User: Here are a target, a DUF6292 family protein from Amycolatopsis, and a 73-residue minibinder.

Target: MASSPFDAAAARGLRRYVRLVTAAVGPAVDTAAVHWDHPATACLVLTGRLRWFPGRDVALTWDGKHGWAMVLVTPATGALVALRYQGTDVLPVPQDVAAFSAGLFRDEFPGLPDPPPGRRAAHAREVARRLAAYAVPGRGRHLTGRGAAAPVHLYGVITSRRDPA

Starting binder: SEEEEKELEELLEKAMKAVEAYIEAVAKGEDTSAADEAPKEIMKVLEGKWSKSLPKRVAEVLKQIDRILARNQ

Predicted starting complex, target first:
Amino acid sequence: MASSPFDAAAARGLRRYVRLVTAAVGPAVDTAAVHWDHPATACLVLTGRLRWFPGRDVALTWDGKHGWAMVLVTPATGALVALRYQGTDVLPVPQDVAAFSAGLFRDEFPGLPDPPPGRRAAHAREVARRLAAYAVPGRGRHLTGRGAAAPVHLYGVITSRRDPA
Amino acid sequence: SEEEEKELEELLEKAMKAVEAYIEAVAKGEDTSAADEAPKEIMKVLEGKWSKSLPKRVAEVLKQIDRILARNQ
Repeated sequence: MASSPFDAAAARGLRRYVRLVTAAVGPAVDTAAVHWDHPATACLVLTGRLRWFPGRDVALTWDGKHGWAMVLVTPATGALVALRYQGTDVLPVPQDVAAFSAGLFRDEFPGLPDPPPGRRAAHAREVARRLAAYAVPGRGRHLTGRGAAAPVHLYGVITSRRDPA
Repeated sequence: SEEEEKELEELLEKAMKAVEAYIEAVAKGEDTSAADEAPKEIMKVLEGKWSKSLPKRVAEVLKQIDRILARNQ
């Protein structure tokens, strides 16, 4: 019997969690997308740029192993280069992601310089369970945000870049 | 120090471009033995030039660029 760490409840939970994070980060989010195929990811493209990297667009990315990260977009290739990781919990409350983002835009250096360590064998199941809890009504509300994506649109997240004007 | 800030921004841009070129070379499977020296050299110049007066924020940026490079070796 093959099992995925992201069953149907976890999939709905991830979309809701990302909507809650998008709402917490607020108008700085230009585009939000959830990549459902393998592995599950999310990307929040942001409208601003960081003080010391003015030539690069930035995004907040999520995956089940690293949690949230602020990434820089390489102008020539669109490649994503992780700058900092939010913390050791892969599913921080949405407000902690917002604080992480805001801190970087204030030229503070919150979070971790390297990927968080310590992934256990049961980690993927635990992440799926916690995501499924976000699918339960009554915890936060569904926000109609941009870019909350359908479950099979993996191809749009990495290449959805807004060129600076 | 407007001139110093501009010079710093230019050097940081050069360092980041060098790191990105290194990452691209690794992704392509190319020989990177010489390519990782450029970002290290630029960061050494930045540290030497402002070692006693380097703003904490810039020092953190340099550490982060160094971590990006190290993660991709």

Where do they meet?

Reply: The target offers strand residues L72, T74 and V81 through Y85, with loops carrying R51, W52, F53, R56, D107, F109 and P113 through P115. The binder faces them with helices 1 and 3. All structures and binding effects here come from computation, not experiment. Each candidate is compared with the parent, the best design so far. Swaps are always in the binder, and the residues they touch are the target's.

User: Binder E13 forms a salt bridge with target R56. Should E13Y be considered a downgrade?

Reply: Yes, a large predicted downgrade. The candidate cannot be placed reliably on the target. Tyrosine lacks the charge to pair with arginine, which may explain it.

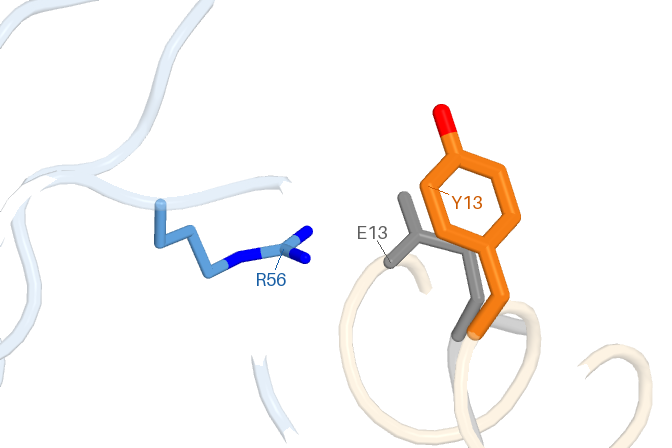
E13Y laid onto the parent's pose near R56, with the old side chain gray, the new one orange and target residues blue. In every panel, a dashed line is a polar contact in that particular model; the description keeps to bonds found in a majority of the models.

User: I68, on helix 3, rests against V81. Imagine a version differing only by I68L. How would its affinity compare?

Reply: Much lower, by prediction, with no dependable binding pose. Both side chains are hydrophobic and equal in size, so the position of the branch may matter here.

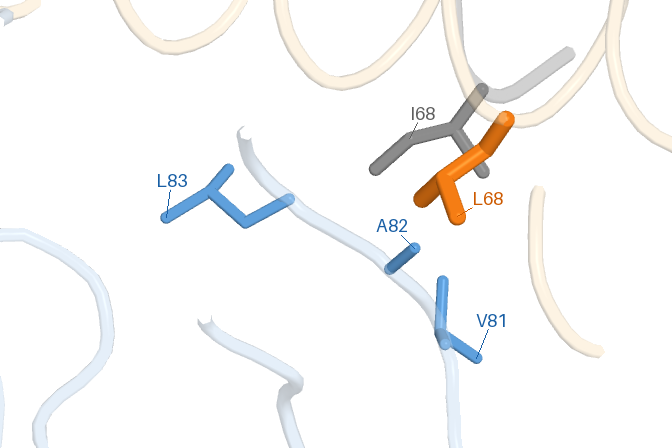
I68L laid onto the parent's pose beside target V81, A82 and L83.

User: E24 grazes T77, and I65 leans on F53. Which way does affinity move with E24Q/I65V?

Reply: Predicted affinity stays put. Q24 still grazes T77, V65 still reaches F53, and binder R67 adds a contact with P113. These conservative swaps seem to preserve what matters, but the parent stays.

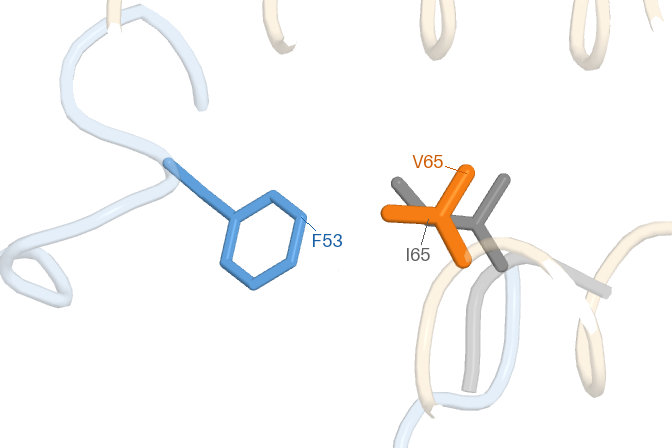
I65V next to target F53.

User: E9 pairs with R51 and touches W52. M16 lies against F53, R56, L72 and V81, and I23 also meets V81. Does E9Q/M16L/I23N outperform the parent?

Reply: No, it is predicted to underperform. Q9 trades the salt bridge for a hydrogen bond to R51's backbone, L16 falls short of V81, and N23 has no lasting contact. Lost charge pairing and thinner hydrophobic cover could both contribute, so no one swap takes the blame.

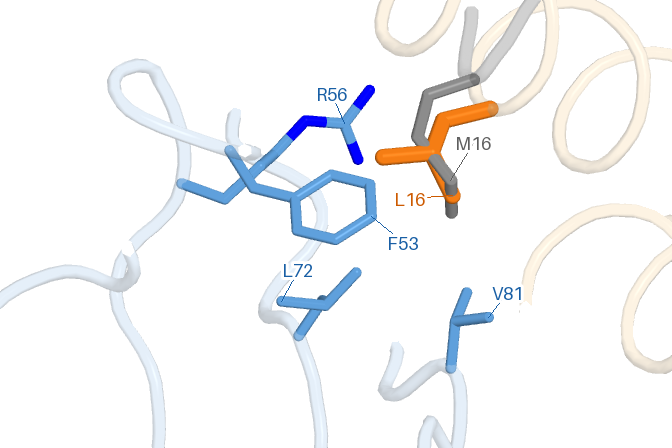
M16L among target F53, R56, L72 and V81.

User: Assume M16E alone were introduced, where methionine touches those four residues. Is binding predicted to drop?

Reply: Yes, sharply, and the model finds no trustworthy pose. Although R56 is close, the patch is largely hydrophobic, and burying a carboxylate there is probably costly.

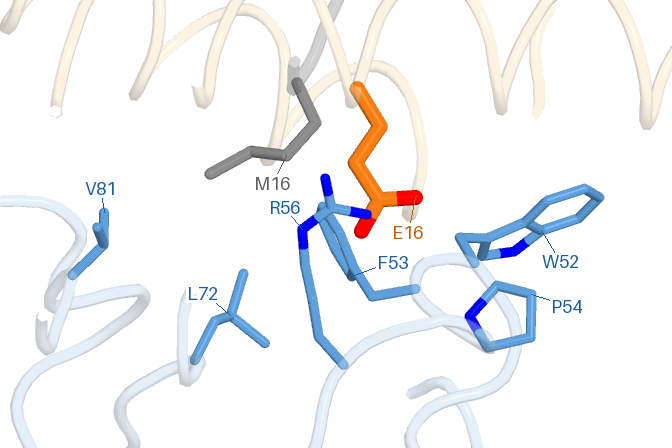
M16E laid onto the parent's pose near target W52, F53, R56, L72 and V81.

User: Would M16F, replacing the same methionine, count as a downgrade?

Reply: No, a predicted upgrade, and it becomes the parent. F16 keeps all four partners, and its broad, rigid ring plausibly covers them better than a flexible chain. Elsewhere, binder R71 gains Y85 but loses its salt bridge with D114.

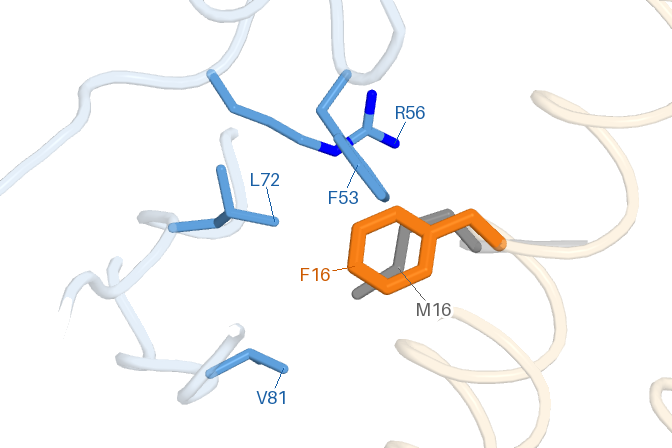
M16F against target F53, R56, L72 and V81.

User: In this parent, E13 still pairs with R56. How would affinity compare with E13K?

Reply: It is predicted to be far lower, and the pose becomes uncertain. Lysine brings a positive charge toward arginine. Together with E13Y, this suggests that the arrangement at this stage relies on the salt bridge.

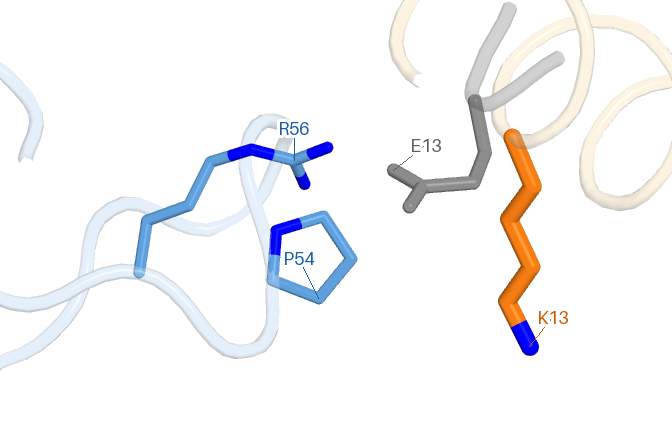
E13K laid onto the parent's pose near target P54 and R56.

User: E9 has its salt bridge to R51 and its contact with W52. Where does E9R take affinity?

Reply: Downward, in the prediction. R9 touches both residues and hydrogen-bonds to R51's backbone, but two positive charges now sit close together. Repulsion in place of attraction is the likely cost.

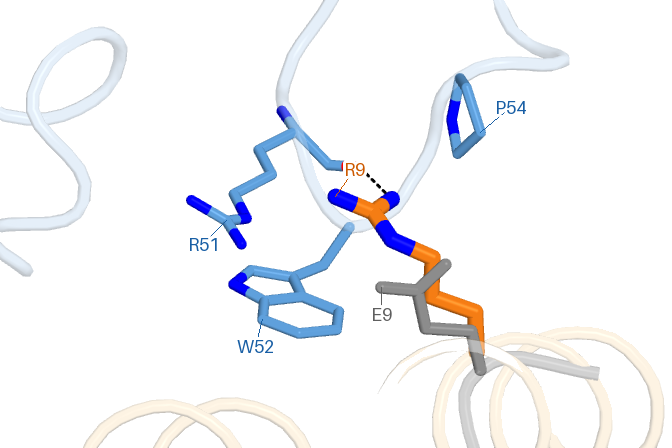
E9R beside target R51, W52 and P54.

User: Q64 hydrogen-bonds to R84 and touches F109. Does Q64E beat the parent?

Reply: No, it is predicted to do far worse, with no reliable placement. An acid near arginine looks attractive, but this position also adjoins the F109 ring, where shedding water from a charge may cost more than pairing repays.

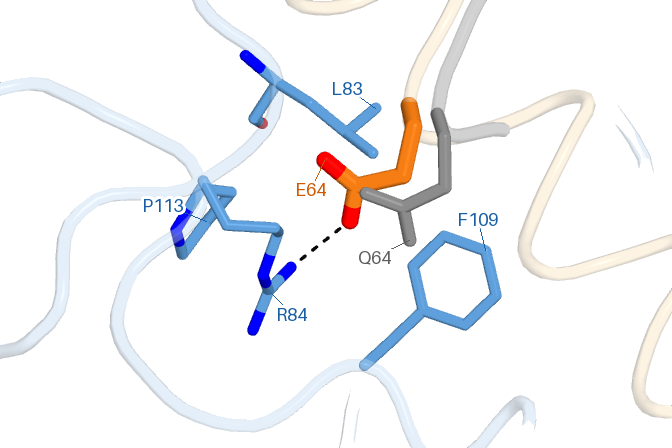
Q64E near target L83, R84, F109 and P113.

User: E24 now rests on T77, while D36, on helix 2, has no lasting target contact. With E24Q/D36K, is binding predicted to drop?

Reply: No, it is predicted to rise, and both swaps carry forward. Q24 keeps T77 and K36 stays off the interface, so the contacts do not explain the gain. The binder becomes less negative, but neither that nor either swap can be singled out.

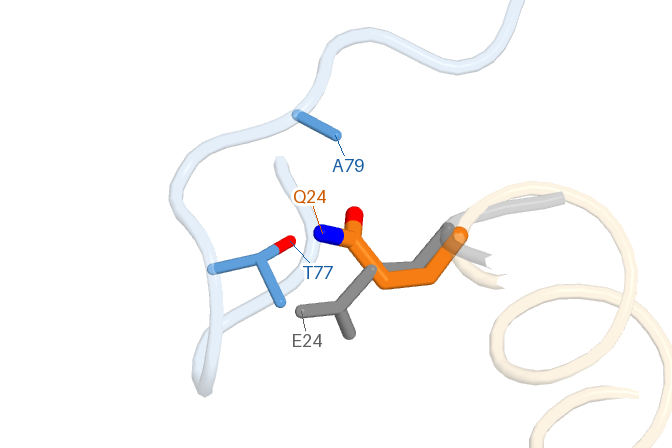
E24Q near target T77 and A79.

User: I23 touches V81, A27 makes no regular contact, and Q64 meets R84 and F109. Is I23L/A27E/Q64T a downgrade?

Reply: No, a predicted upgrade, and the new parent. L23 touches both V81 and R56. E27 forms a salt bridge with R56 and a hydrogen bond with T74. T64 keeps the hydrogen bond to R84 while nestling against L83 and F109.

The binder also shifts. F16 leaves R56 and gains W52 and F109, binder V19 reaches F53, and E13 gives up its salt bridge. A new polar anchor and closer aromatic packing may both help, though the three swaps cannot be separated.

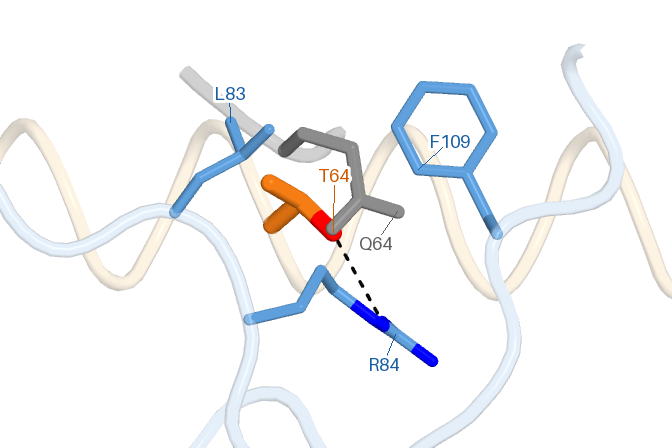
Q64T against target L83, R84 and F109.

User: K40, on helix 2, is off the interface. E60 has a salt bridge and a backbone hydrogen bond with R84. How would K40I/E60R compare in affinity?

Reply: Predicted affinity is roughly unchanged, so the parent stays. I40 makes no lasting contact. R60 puts a like charge near R84, but keeps the backbone bond, touches F109 and hydrogen-bonds to the backbones of E108 and F109. Those gains may offset the lost salt bridge.

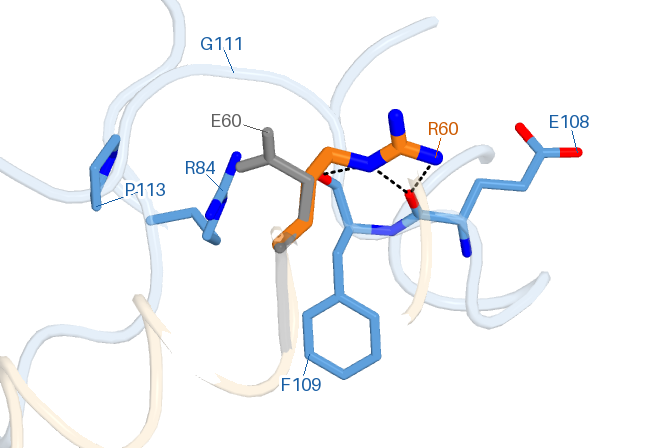
E60R near target R84, E108 and F109.

User: F16 now sits among W52, F53 and F109. Which direction does affinity move with F16V?

Reply: Steeply downward, by prediction. V16 touches W52 and F53 but no longer F109, and the binder's R71 loses a salt bridge with D114. Valine is probably too short to span this aromatic cluster.

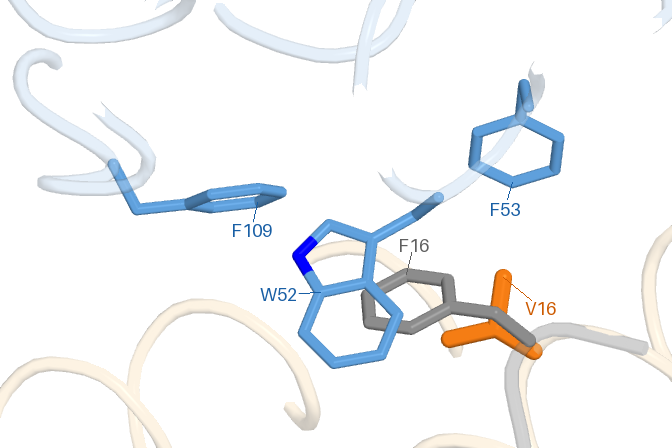
F16V among target W52, F53 and F109.

User: E27 holds R56 and T74, and E60 pairs with R84. Does E27N/E60R outperform the parent?

Reply: No, it falls far short in the prediction. N27 loses both partners, while R60 leaves R84 and contacts F109 and the backbone of E108. The pose shifts, returning E13 to R56 and pulling F16 off W52 and F109. Since E60R was tolerated alongside K40I, losing E27 is the likelier cause, though that swap is not isolated.

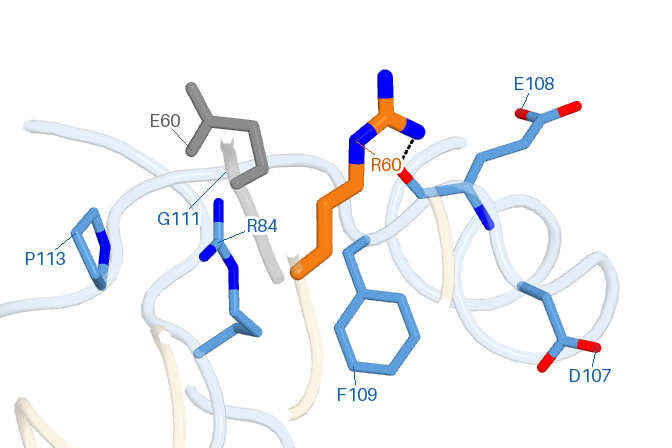
E60R with target R84, D107, E108 and F109.

User: Q24 only brushes R56. If Q24K were introduced, is binding predicted to drop?

Reply: No, it is predicted to stay level, and the parent is kept. K24 brushes R56 just as lightly, though binder E27 loses its hydrogen bond to T74. Position 24 seems peripheral enough to accept a positive charge.

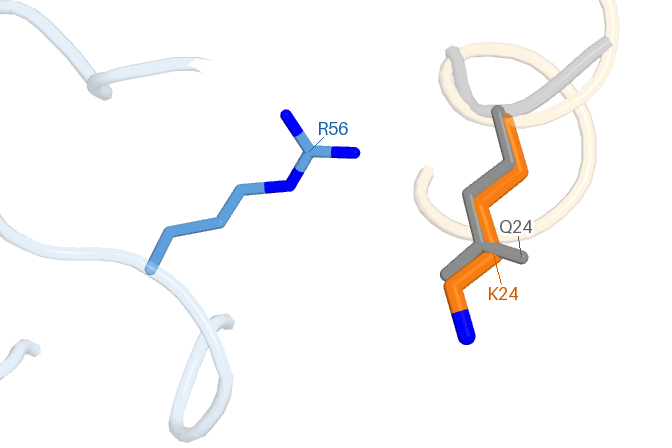
Q24K beside target R56.

User: Should F16E, replacing the ring that touches W52, F53 and F109, be considered a downgrade?

Reply: Yes, a large one in the model. E16 touches W52 and P54 but loses F53 and F109. As with M16E, a charge seems ill suited to these nonpolar surroundings.

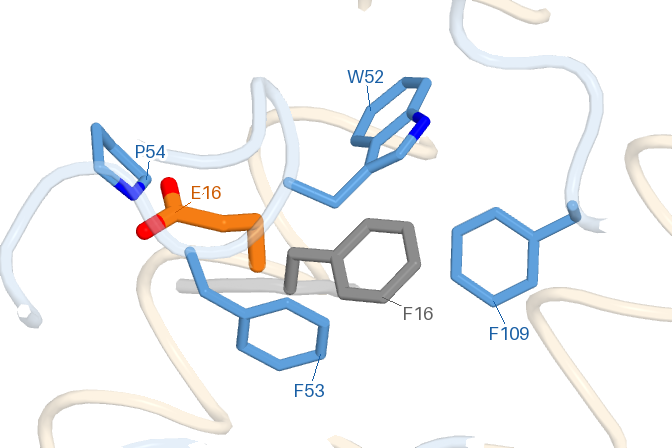
F16E near target W52, F53, P54 and F109.

User: E27 engages R56 and T74, T64 meets L83, R84 and F109, and I68 now only skims V81, A82 and L83. Imagine E27Y/T64D/I68L. How would affinity compare?

Reply: Far lower is the prediction, with no credible pose. The candidate removes the acid at 27, adds one at 64 and repeats I68L. Each resembles an earlier setback, so any could be responsible.

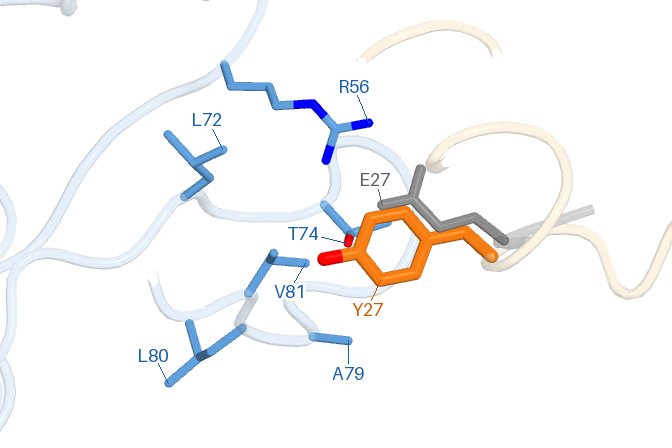
E27Y laid onto the parent's pose near target R56, L72, T74 and V81.

User: And which way does affinity go with T64E alone, replacing threonine's contacts with L83, R84 and F109?

Reply: Sharply downward, as modelled. E64 does form a salt bridge with R84, but it loses L83, while binder F16 loses F109 and L23 loses V81. Echoing Q64E, the charge apparently disturbs more than the salt bridge is worth.

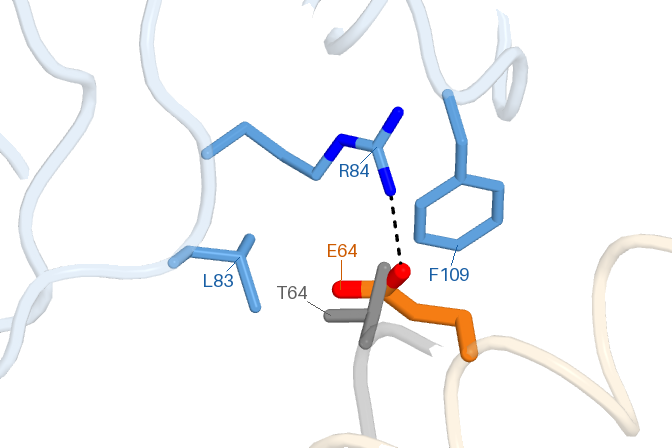
T64E beside target L83, R84 and F109.

User: L12 lies against W52, and V61 against F109. Does L12V/V61E outperform the parent?

Reply: No, it is predicted to underperform. Both positions keep their partners, but the binder's R57–D107 and R71–D114 salt bridges to the target disappear. Less cover for W52 or an acid against F109 could be the cause.

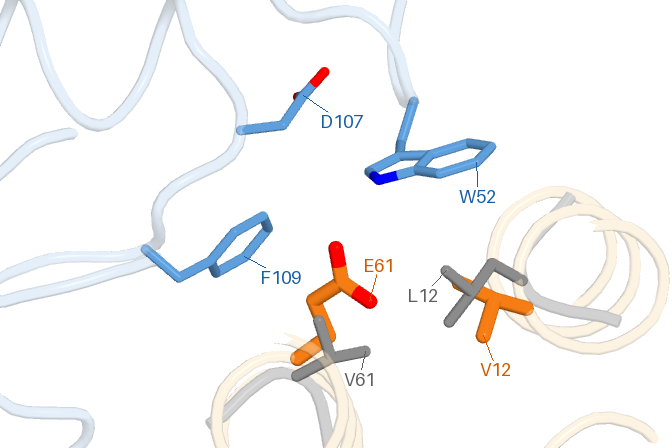
L12V and V61E with target W52, D107 and F109.

User: Which design comes out best, and what does this target want?

Reply: The best carries M16F/I23L/E24Q/A27E/D36K/Q64T. It is predicted to bind far better than the start, with a confidently modelled interface.

Final binder: SEEEEKELEELLEKAFKAVEAYLQAVEKGEDTSAAKEAPKEIMKVLEGKWSKSLPKRVAEVLKTIDRILARNQ

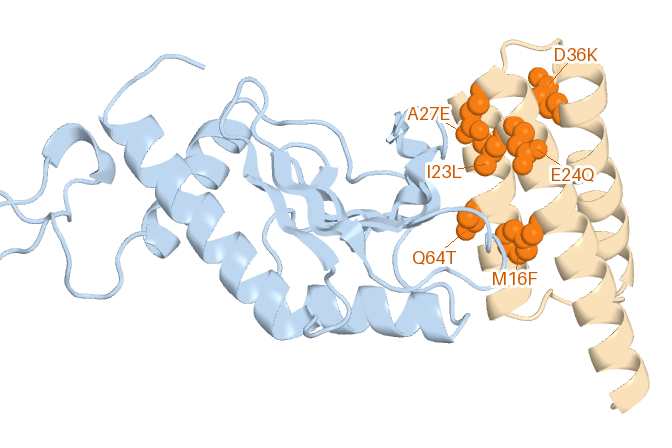
The final complex, with the target pale blue, the binder pale orange and side chains that differ from the start as orange spheres.

The predictions favor a hydrophobic center over the target's W52, F53 and F109. Binder position 16 does best with phenylalanine, supported by nonpolar L12, V19 and V61, with L23 covering target V81. Position 64 suits a neutral hydrogen-bonding side chain, such as threonine, against target L83 and R84.

Around that center, they favor binder acids facing target arginines: E9 at R51, and E20 and E27 at R56, which E13 serves in the earlier pose. On helix 3, binder R57 pairs with target D107, and R67 and R71 with D114. Positions 24 and 60 appear more forgiving.

The predictions argue against acids at 16 or 64, a small side chain at 16, leucine at 68, a positive charge at 9, and removing the acid at 13 or 27 while it holds target R56.